Client: Which surface of the target does this nanobody cover? The target is 3-phospho-D-glycerate guanylyltransferase from Ancylobacter.

Target sequence: MNAKTGGIWAVVPVKPFGLAKQRLASAFTPIFRQELVRAMLCDVLAALREARGLAGFAVITADPQAGRLARDRGGRWLIESEVRGLNPAASEAAARFGAEGAAGLLVLPGDLPAVTAGEIDALISSHGSGRAASLIASQDGDGTNALLLSPPQAMGFAFGPGSFARHQAGAEALGIVPQVHESARFPGFARDIDTPDEVRRLTDLRPGSHTARLLASGHCS

Starting nanobody: QVQLVESGGGLVQAGGSLRLSCAASGLTGSITSAGWFRQAPGKEREFVAAIYRGGITAYADSVKGRFTISRDNSKNTQYLQMNSLKPEDTAVYYCAARLSRRSSTGAYYYYWGQGTQVTVSS

This is the structural model for those sequences.
Amino acid sequence: MNAKTGGIWAVVPVKPFGLAKQRLASAFTPIFRQELVRAMLCDVLAALREARGLAGFAVITADPQAGRLARDRGGRWLIESEVRGLNPAASEAAARFGAEGAAGLLVLPGDLPAVTAGEIDALISSHGSGRAASLIASQDGDGTNALLLSPPQAMGFAFGPGSFARHQAGAEALGIVPQVHESARFPGFARDIDTPDEVRRLTDLRPGSHTARLLASGHCS
Amino acid sequence: QVQLVESGGGLVQAGGSLRLSCAASGLTGSITSAGWFRQAPGKEREFVAAIYRGGITAYADSVKGRFTISRDNSKNTQYLQMNSLKPEDTAVYYCAARLSRRSSTGAYYYYWGQGTQVTVSS
Repeated sequence: MNAKTGGIWAVVPVKPFGLAKQRLASAFTPIFRQELVRAMLCDVLAALREARGLAGFAVITADPQAGRLARDRGGRWLIESEVRGLNPAASEAAARFGAEGAAGLLVLPGDLPAVTAGEIDALISSHGSGRAASLIASQDGDGTNALLLSPPQAMGFAFGPGSFARHQAGAEALGIVPQVHESARFPGFARDIDTPDEVRRLTDLRPGSHTARLLASGHCS
Repeated sequence: QVQLVESGGGLVQAGGSLRLSCAASGLTGSITSAGWFRQAPGKEREFVAAIYRGGITAYADSVKGRFTISRDNSKNTQYLQMNSLKPEDTAVYYCAARLSRRSSTGAYYYYWGQGTQVTVSS
């Protein structure tokens, strides 16, 4: 087993920027929406790069812009031949990292602009040994904003509405008692950005972050 | 103080049925998931069934189709209906629940009952 690939890897599935965040269209131009998605991804990748508990990170995407961002920041680009959705993308990444001998895989979205390296490391440090699963809920408790698996293919992926319960059920049906985290302990993981109100209420960003700088430019109200 | 108390265990002939109950008291939050585990002599504790927010259920393969988990939220009670029992189902059965309030480590783990014996004679 290669020491470079034997640890925990993180992967961010990313839609092409032109297809992202359609729920923001009522309040924001297509150009601003793409800039926002790009900025949030950069901030997530910065947190992943700074985390000490990861062997590395990747973006899985068909969008060369998103793939280049990952490479430029010291990560990997896993090329997706066509957009098939979050769950097939996560499964493809898990199969790839499992075949490479990774000890675990953290799957998280690219729209967590407040996530920190400290939170990533706390999740990893609390993760079990052997066959293990750790989950962080979305802010409303319905979805999953982090799923950490050891080994990478320990269970299948079921992201989407109701996924927090589905991931718990999937792990337990396979004999894995998951570590389950509600969002209040992991605020940067909890705050995914999908609606105009969430953009307008976004606080607690690092002042120099890509997302903070974009919002400070006065593009939206 | 959170307490989970099982009842309904006992001796039953193969092919028979039992219904286990687990009453929760001392709750400082709502139950977000409820489950049953079992431990046969000389074996590790194993998952049996769970029910989650929204009514989603999970079952171990060995009990799927024979066991049914349910909850009565008004009574803070969960149930395991066990049909078509086999001698291999003989074990101490433990009730488990996760609450909405976090632990000191930021993780929610199961609170456990004391266990109830189920014995299935051939």

Consultant: It covers a helix and the following loop and strand, roughly Ala165 to Glu182, numbering each chain sequentially. Target Glu172 forms a salt bridge with binder Arg98 and hydrogen bonds with binder Tyr52 and Tyr110. In CDR3, binder Tyr108 pairs backbone to backbone with target Val180. All structures and outcomes here are computed predictions, unverified by measurement.

Client: What does the first trial, A107Q, do to complex formation?

Consultant: Complex formation is predicted to be strongly favoured. Binder Ala107 only grazes target Gln179, Val180 and His181, whereas glutamine packs against His181. Binder Gly106 also gains a backbone hydrogen bond with target Glu182, so the longer side chain may help settle CDR3 along the strand. This variant becomes the parent, the design on which further substitutions are made.

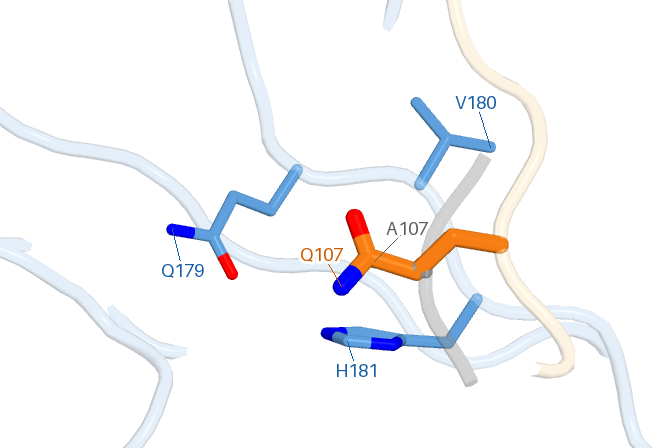
A107Q beside target Gln179, Val180 and His181, with the old side chain gray, the new one orange and target residues blue. In every panel, a dashed line is a polar contact in that particular model; only those that persist from model to model count as bonds in the text.

Client: Is the effect of S103D with Y108R on affinity positive, negative or null?

Consultant: Strongly negative, by prediction. Binder Ser103 only brushes target Glu182, but Tyr108 lies against target Phe164, Val180, His181 and Glu182. The variant has no reliable placement. Arginine may suit that partly hydrophobic patch poorly, or aspartate may repel Glu182; the trial cannot separate them.

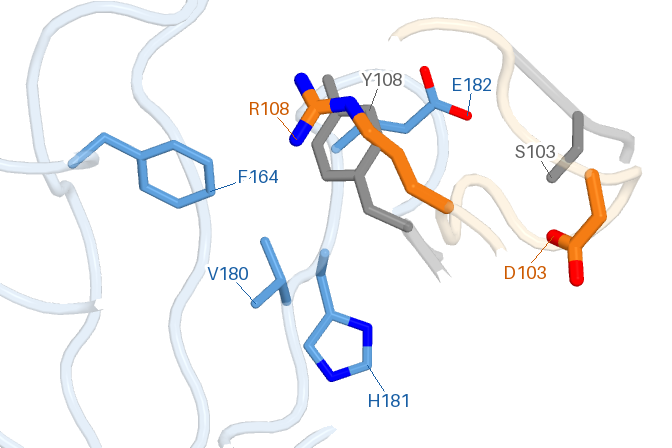
S103D and Y108R overlaid on the parent's pose, near target Phe164, Val180, His181 and Glu182.

Client: Does G106Y lose or gain affinity relative to the parent?

Consultant: It is predicted to lose a great deal. Binder Gly106 bonds to the backbone of target Glu182, and with tyrosine no convincing complex emerges. Glycine probably allows a close approach or backbone shape that a bulky residue cannot match.

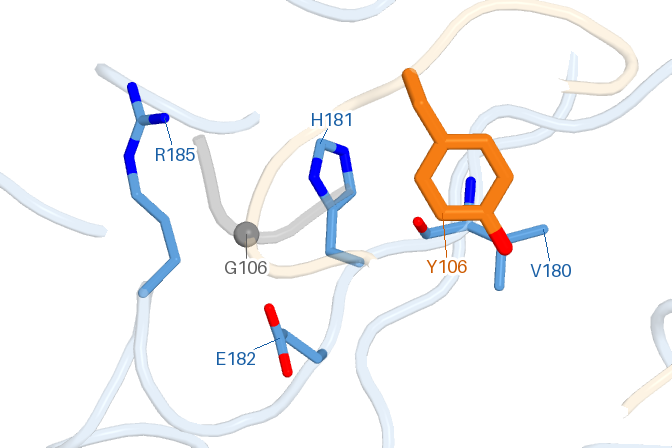
G106Y overlaid on the parent's pose, near target Val180, His181, Glu182 and Arg185.

Client: How do Y52F and Y108H together affect complex formation?

Consultant: It is predicted to be strongly disfavoured, and the new contacts are uncertain. In CDR2, binder Tyr52 rests on target Gln168 and Ala169, and phenylalanine lacks the hydroxyl that bonds to target Glu172. Histidine at binder position 108 offers a smaller, more polar ring for packing. Either could be responsible.

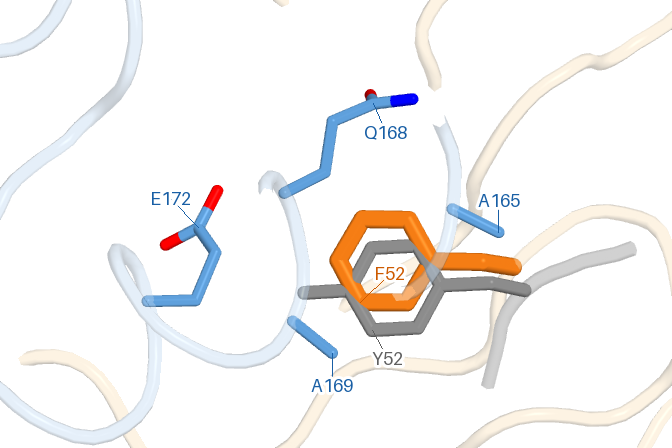
Y52F beside target Ala165, Gln168, Ala169 and Glu172.

Client: Is S33Y with Y52D positive, negative or null for affinity?

Consultant: The predicted effect is sharply negative, with no dependable binding geometry. Aspartate removes the ring of binder Tyr52 and puts a negative charge near target Glu172. Binder Ser33, in CDR1, just reaches target Gln168, and a tyrosine may crowd that spot.

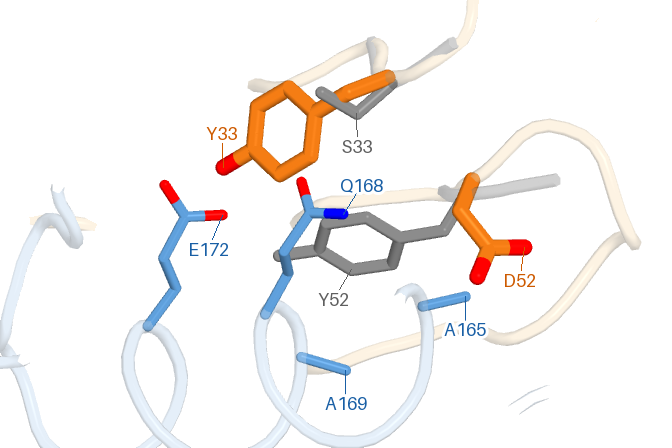
S33Y and Y52D overlaid on the parent's pose, near target Ala165, Gln168, Ala169 and Glu172.

Client: Does the variant with A50E and R98K gain or lose affinity?

Consultant: It is expected to lose heavily, and its position on the target is unresolved. Binder Arg98 pairs with target Glu172, bonds to the Pro178 backbone and leans on Val180. Lysine keeps the charge but probably cannot bridge these partners as arginine's branched tip does. Replacing binder Ala50 also brings an acid close to Glu172, so the cause is ambiguous.

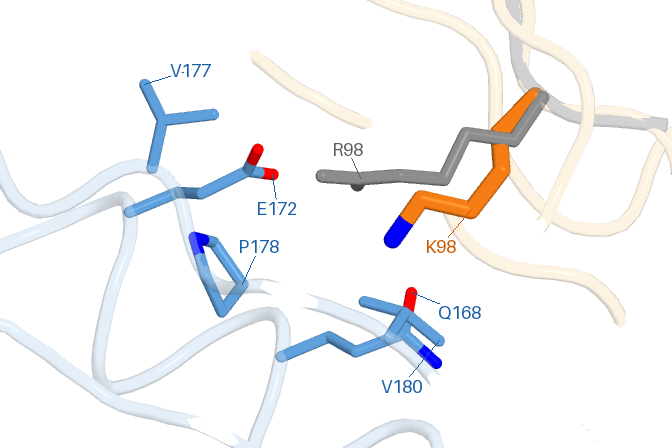
R98K overlaid on the parent's pose, near target Glu172, Val177, Pro178 and Val180.

Client: What do you predict for complex formation with Y108R and Y110W?

Consultant: It is predicted to be heavily disfavoured, with no trustworthy pose. Binder Tyr110 sits against target Glu172 and Val177 and hydrogen bonds to the former; tryptophan is larger and lacks the hydroxyl. Y108R again removes a ring from beside the target strand, but its share is unknown.

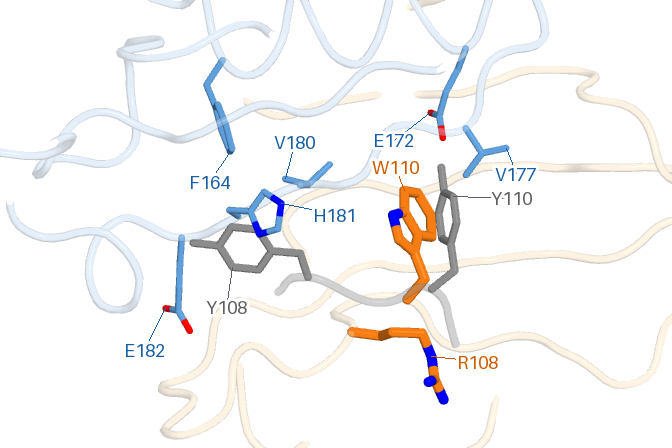
Y108R and Y110W overlaid on the parent's pose, near target Phe164, Glu172, Val177 and Val180.

Client: Which way does Q107S move affinity, if at all?

Consultant: The modelled effect is strongly negative, and the binder has no clear placement. Serine is probably too short to reproduce the packing of binder Gln107 on target His181. Yet the starting alanine is also short and still gives a pose, so length is only part of the explanation.

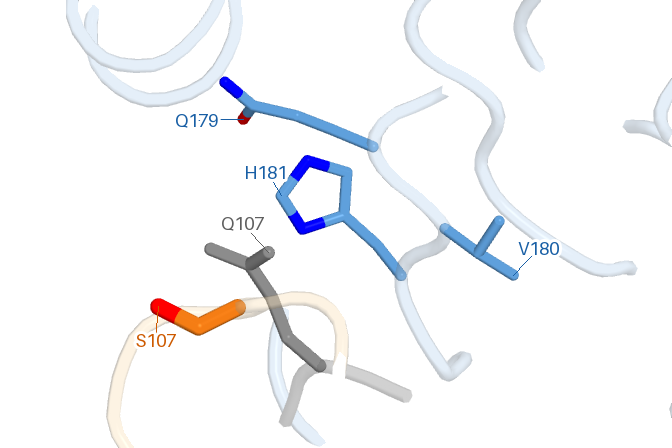
Q107S overlaid on the parent's pose, near target Gln179, Val180 and His181.

Client: Does S33G gain or lose affinity against the parent?

Consultant: It loses a great deal of predicted affinity, leaving no well-defined complex. The faint contact of binder Ser33 with target Gln168 does not explain this. Glycine might loosen CDR1, but that is conjecture.

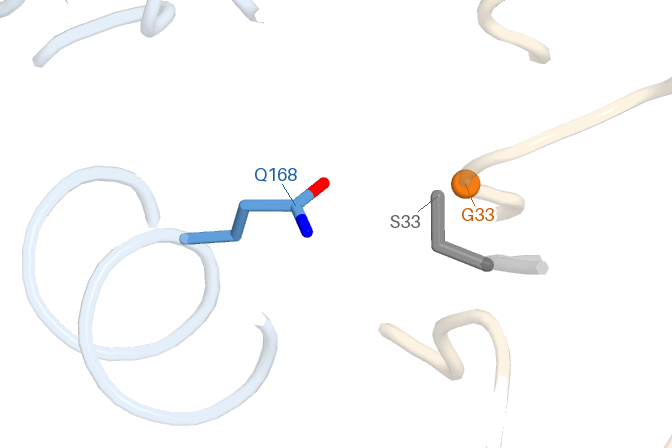
S33G beside target Gln168.

Client: What happens to complex formation with Y52P and G106K?

Consultant: It is predicted to be strongly disfavoured, without a credible binding arrangement. Proline cannot supply binder Tyr52's hydrogen bond to target Glu172 and may distort CDR2. Lysine in place of binder Gly106 may upset the backbone pairing with target Glu182, even though their charges are complementary.

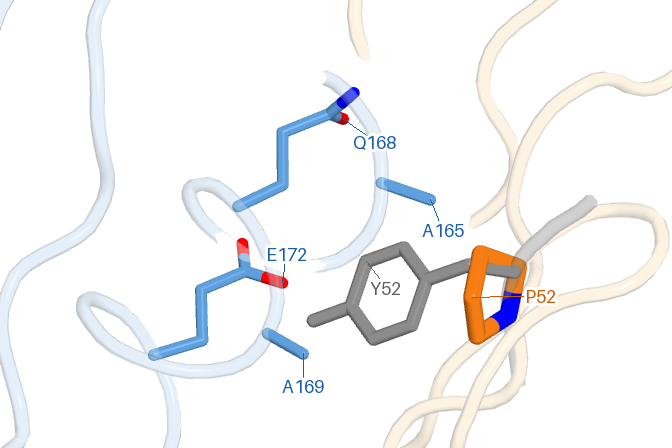
Y52P overlaid on the parent's pose, near target Ala165, Gln168, Ala169 and Glu172.

Client: Is the effect of R101G on affinity positive, negative or null?

Consultant: Positive, according to the prediction. Binder position 101, in CDR3, only skims target Glu182 as either arginine or glycine, so contacts do not account for the gain. Glycine may let the loop bend more comfortably. The parent now carries A107Q and R101G.

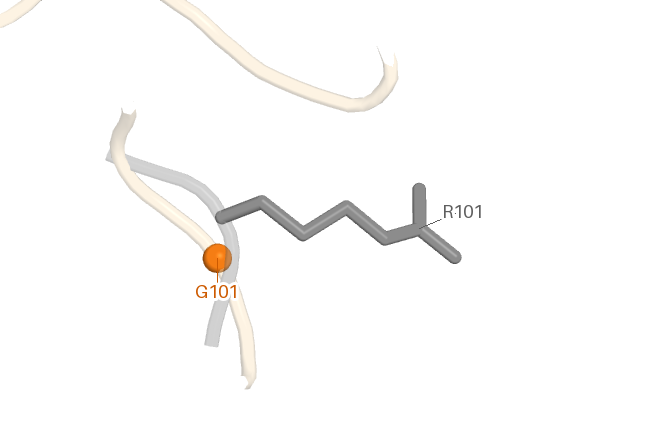
R101G, with no target residue close enough to be drawn.

Client: Is affinity gained or lost with Y52T and G106Y?

Consultant: A large loss is predicted, and the pose is uncertain. Threonine is probably too short to replace binder Tyr52 across target Ala165, Gln168 and Ala169, or to reach Glu172. However, G106Y alone is already very damaging in the earlier parent, so this trial says little about threonine itself.

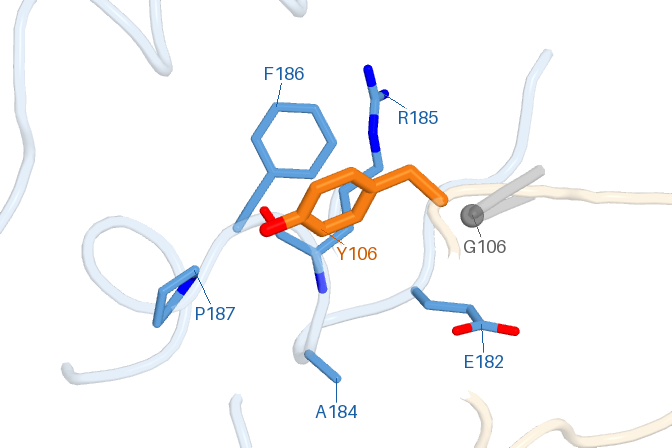
G106Y overlaid on the parent's pose, near target Glu182, Ala184, Arg185 and Phe186.

Client: How does R53Y affect complex formation?

Consultant: It is predicted to be greatly disfavoured. In this parent, binder Arg53 in CDR2 hydrogen bonds to the backbone of target Gly141, on a separate loop. Tyrosine loses that bond and makes only a glancing contact with target Ala165, apparently a poor exchange.

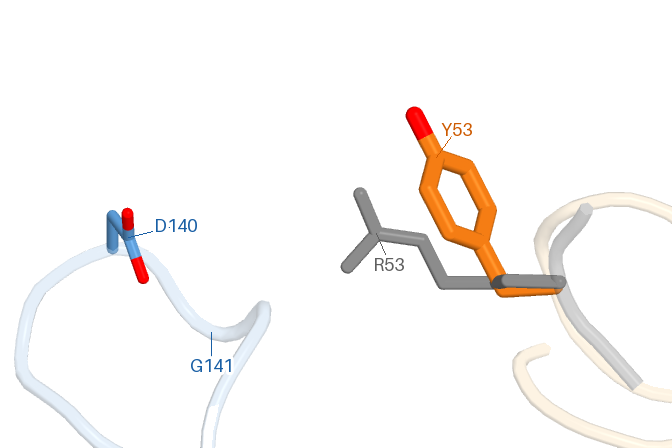
R53Y beside target Asp140 and Gly141.

Client: Is A50Y positive, negative or null for affinity?

Consultant: The computed effect is strongly negative, with no reliable fit. Binder Ala50, in CDR2, lies just within reach of target Glu172. A large ring there probably crowds the side chains gathered around that glutamate.

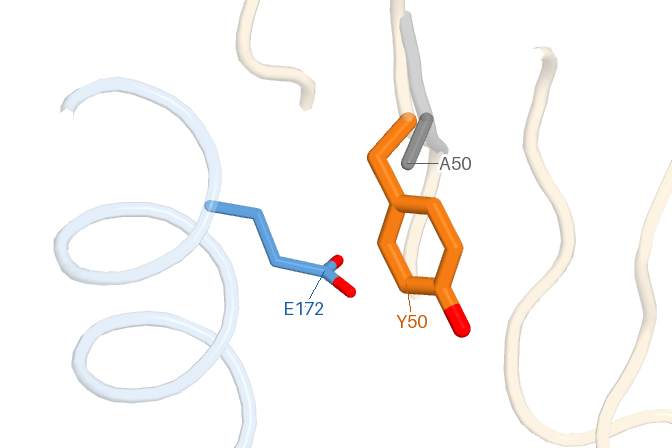
A50Y overlaid on the parent's pose, near target Glu172.

Client: Does G55D with Y108L lose or gain affinity relative to the parent?

Consultant: It is predicted to gain affinity. Binder Leu108 keeps the backbone bond to target Val180 and the packing against Val180 and Glu182, while giving up tyrosine's contact with His181. An aromatic ring therefore seems unnecessary. Binder position 55, in CDR2, has no persistent target contact before or after, but could act indirectly, so neither substitution earns the credit alone. Both are kept.

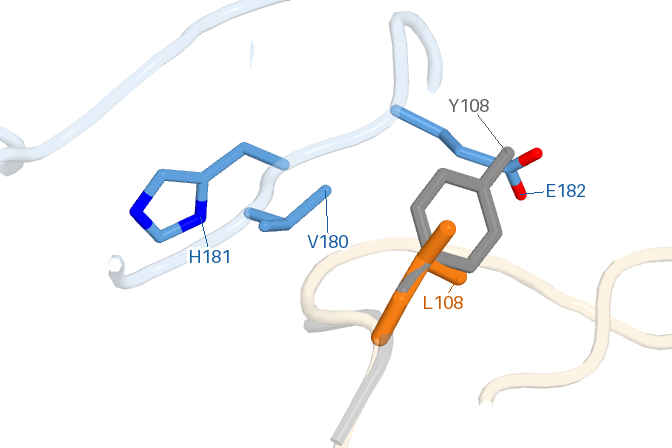
Y108L beside target Val180, His181 and Glu182.

Client: Which design is best overall?

Consultant: The one carrying G55D, R101G, A107Q and Y108L. It is predicted to bind far better than the starting nanobody, with a confidently modelled interface.

Final sequence: QVQLVESGGGLVQAGGSLRLSCAASGLTGSITSAGWFRQAPGKEREFVAAIYRGDITAYADSVKGRFTISRDNSKNTQYLQMNSLKPEDTAVYYCAARLSGRSSTGQLYYYWGQGTQVTVSS

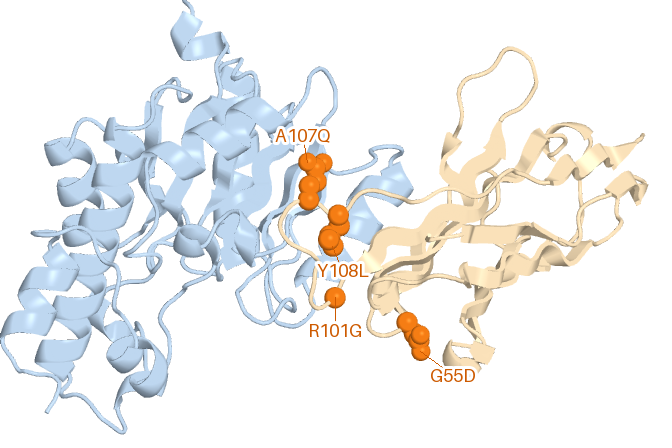
The whole final complex, with the target pale blue, the binder pale orange and side chains that differ from the start as orange spheres.

Client: What does this target want from a binder?

Consultant: The predictions favour surrounding target Glu172 with a positive charge and hydrogen bond donors, here binder Arg98, Tyr52 and Tyr110, although these are only ever replaced alongside another substitution. Binder Phe47, Ile56 and Ala58 cover the helix and Phe37 meets target Val177, with no alternatives tried.

Along target Val180 to Glu182, they favour backbone pairing, with glycine at binder position 106, glutamine at 107 and a hydrophobic side chain such as leucine at 108. They also prefer glycine to arginine at 101, serine to glycine at 33, and arginine to tyrosine at 53, though the bond to target Gly141 is not among the final design's main contacts.

They argue against bulk at binder positions 50 and 106, serine at 107 and, less certainly, arginine at 108 or acidic side chains facing target Glu172.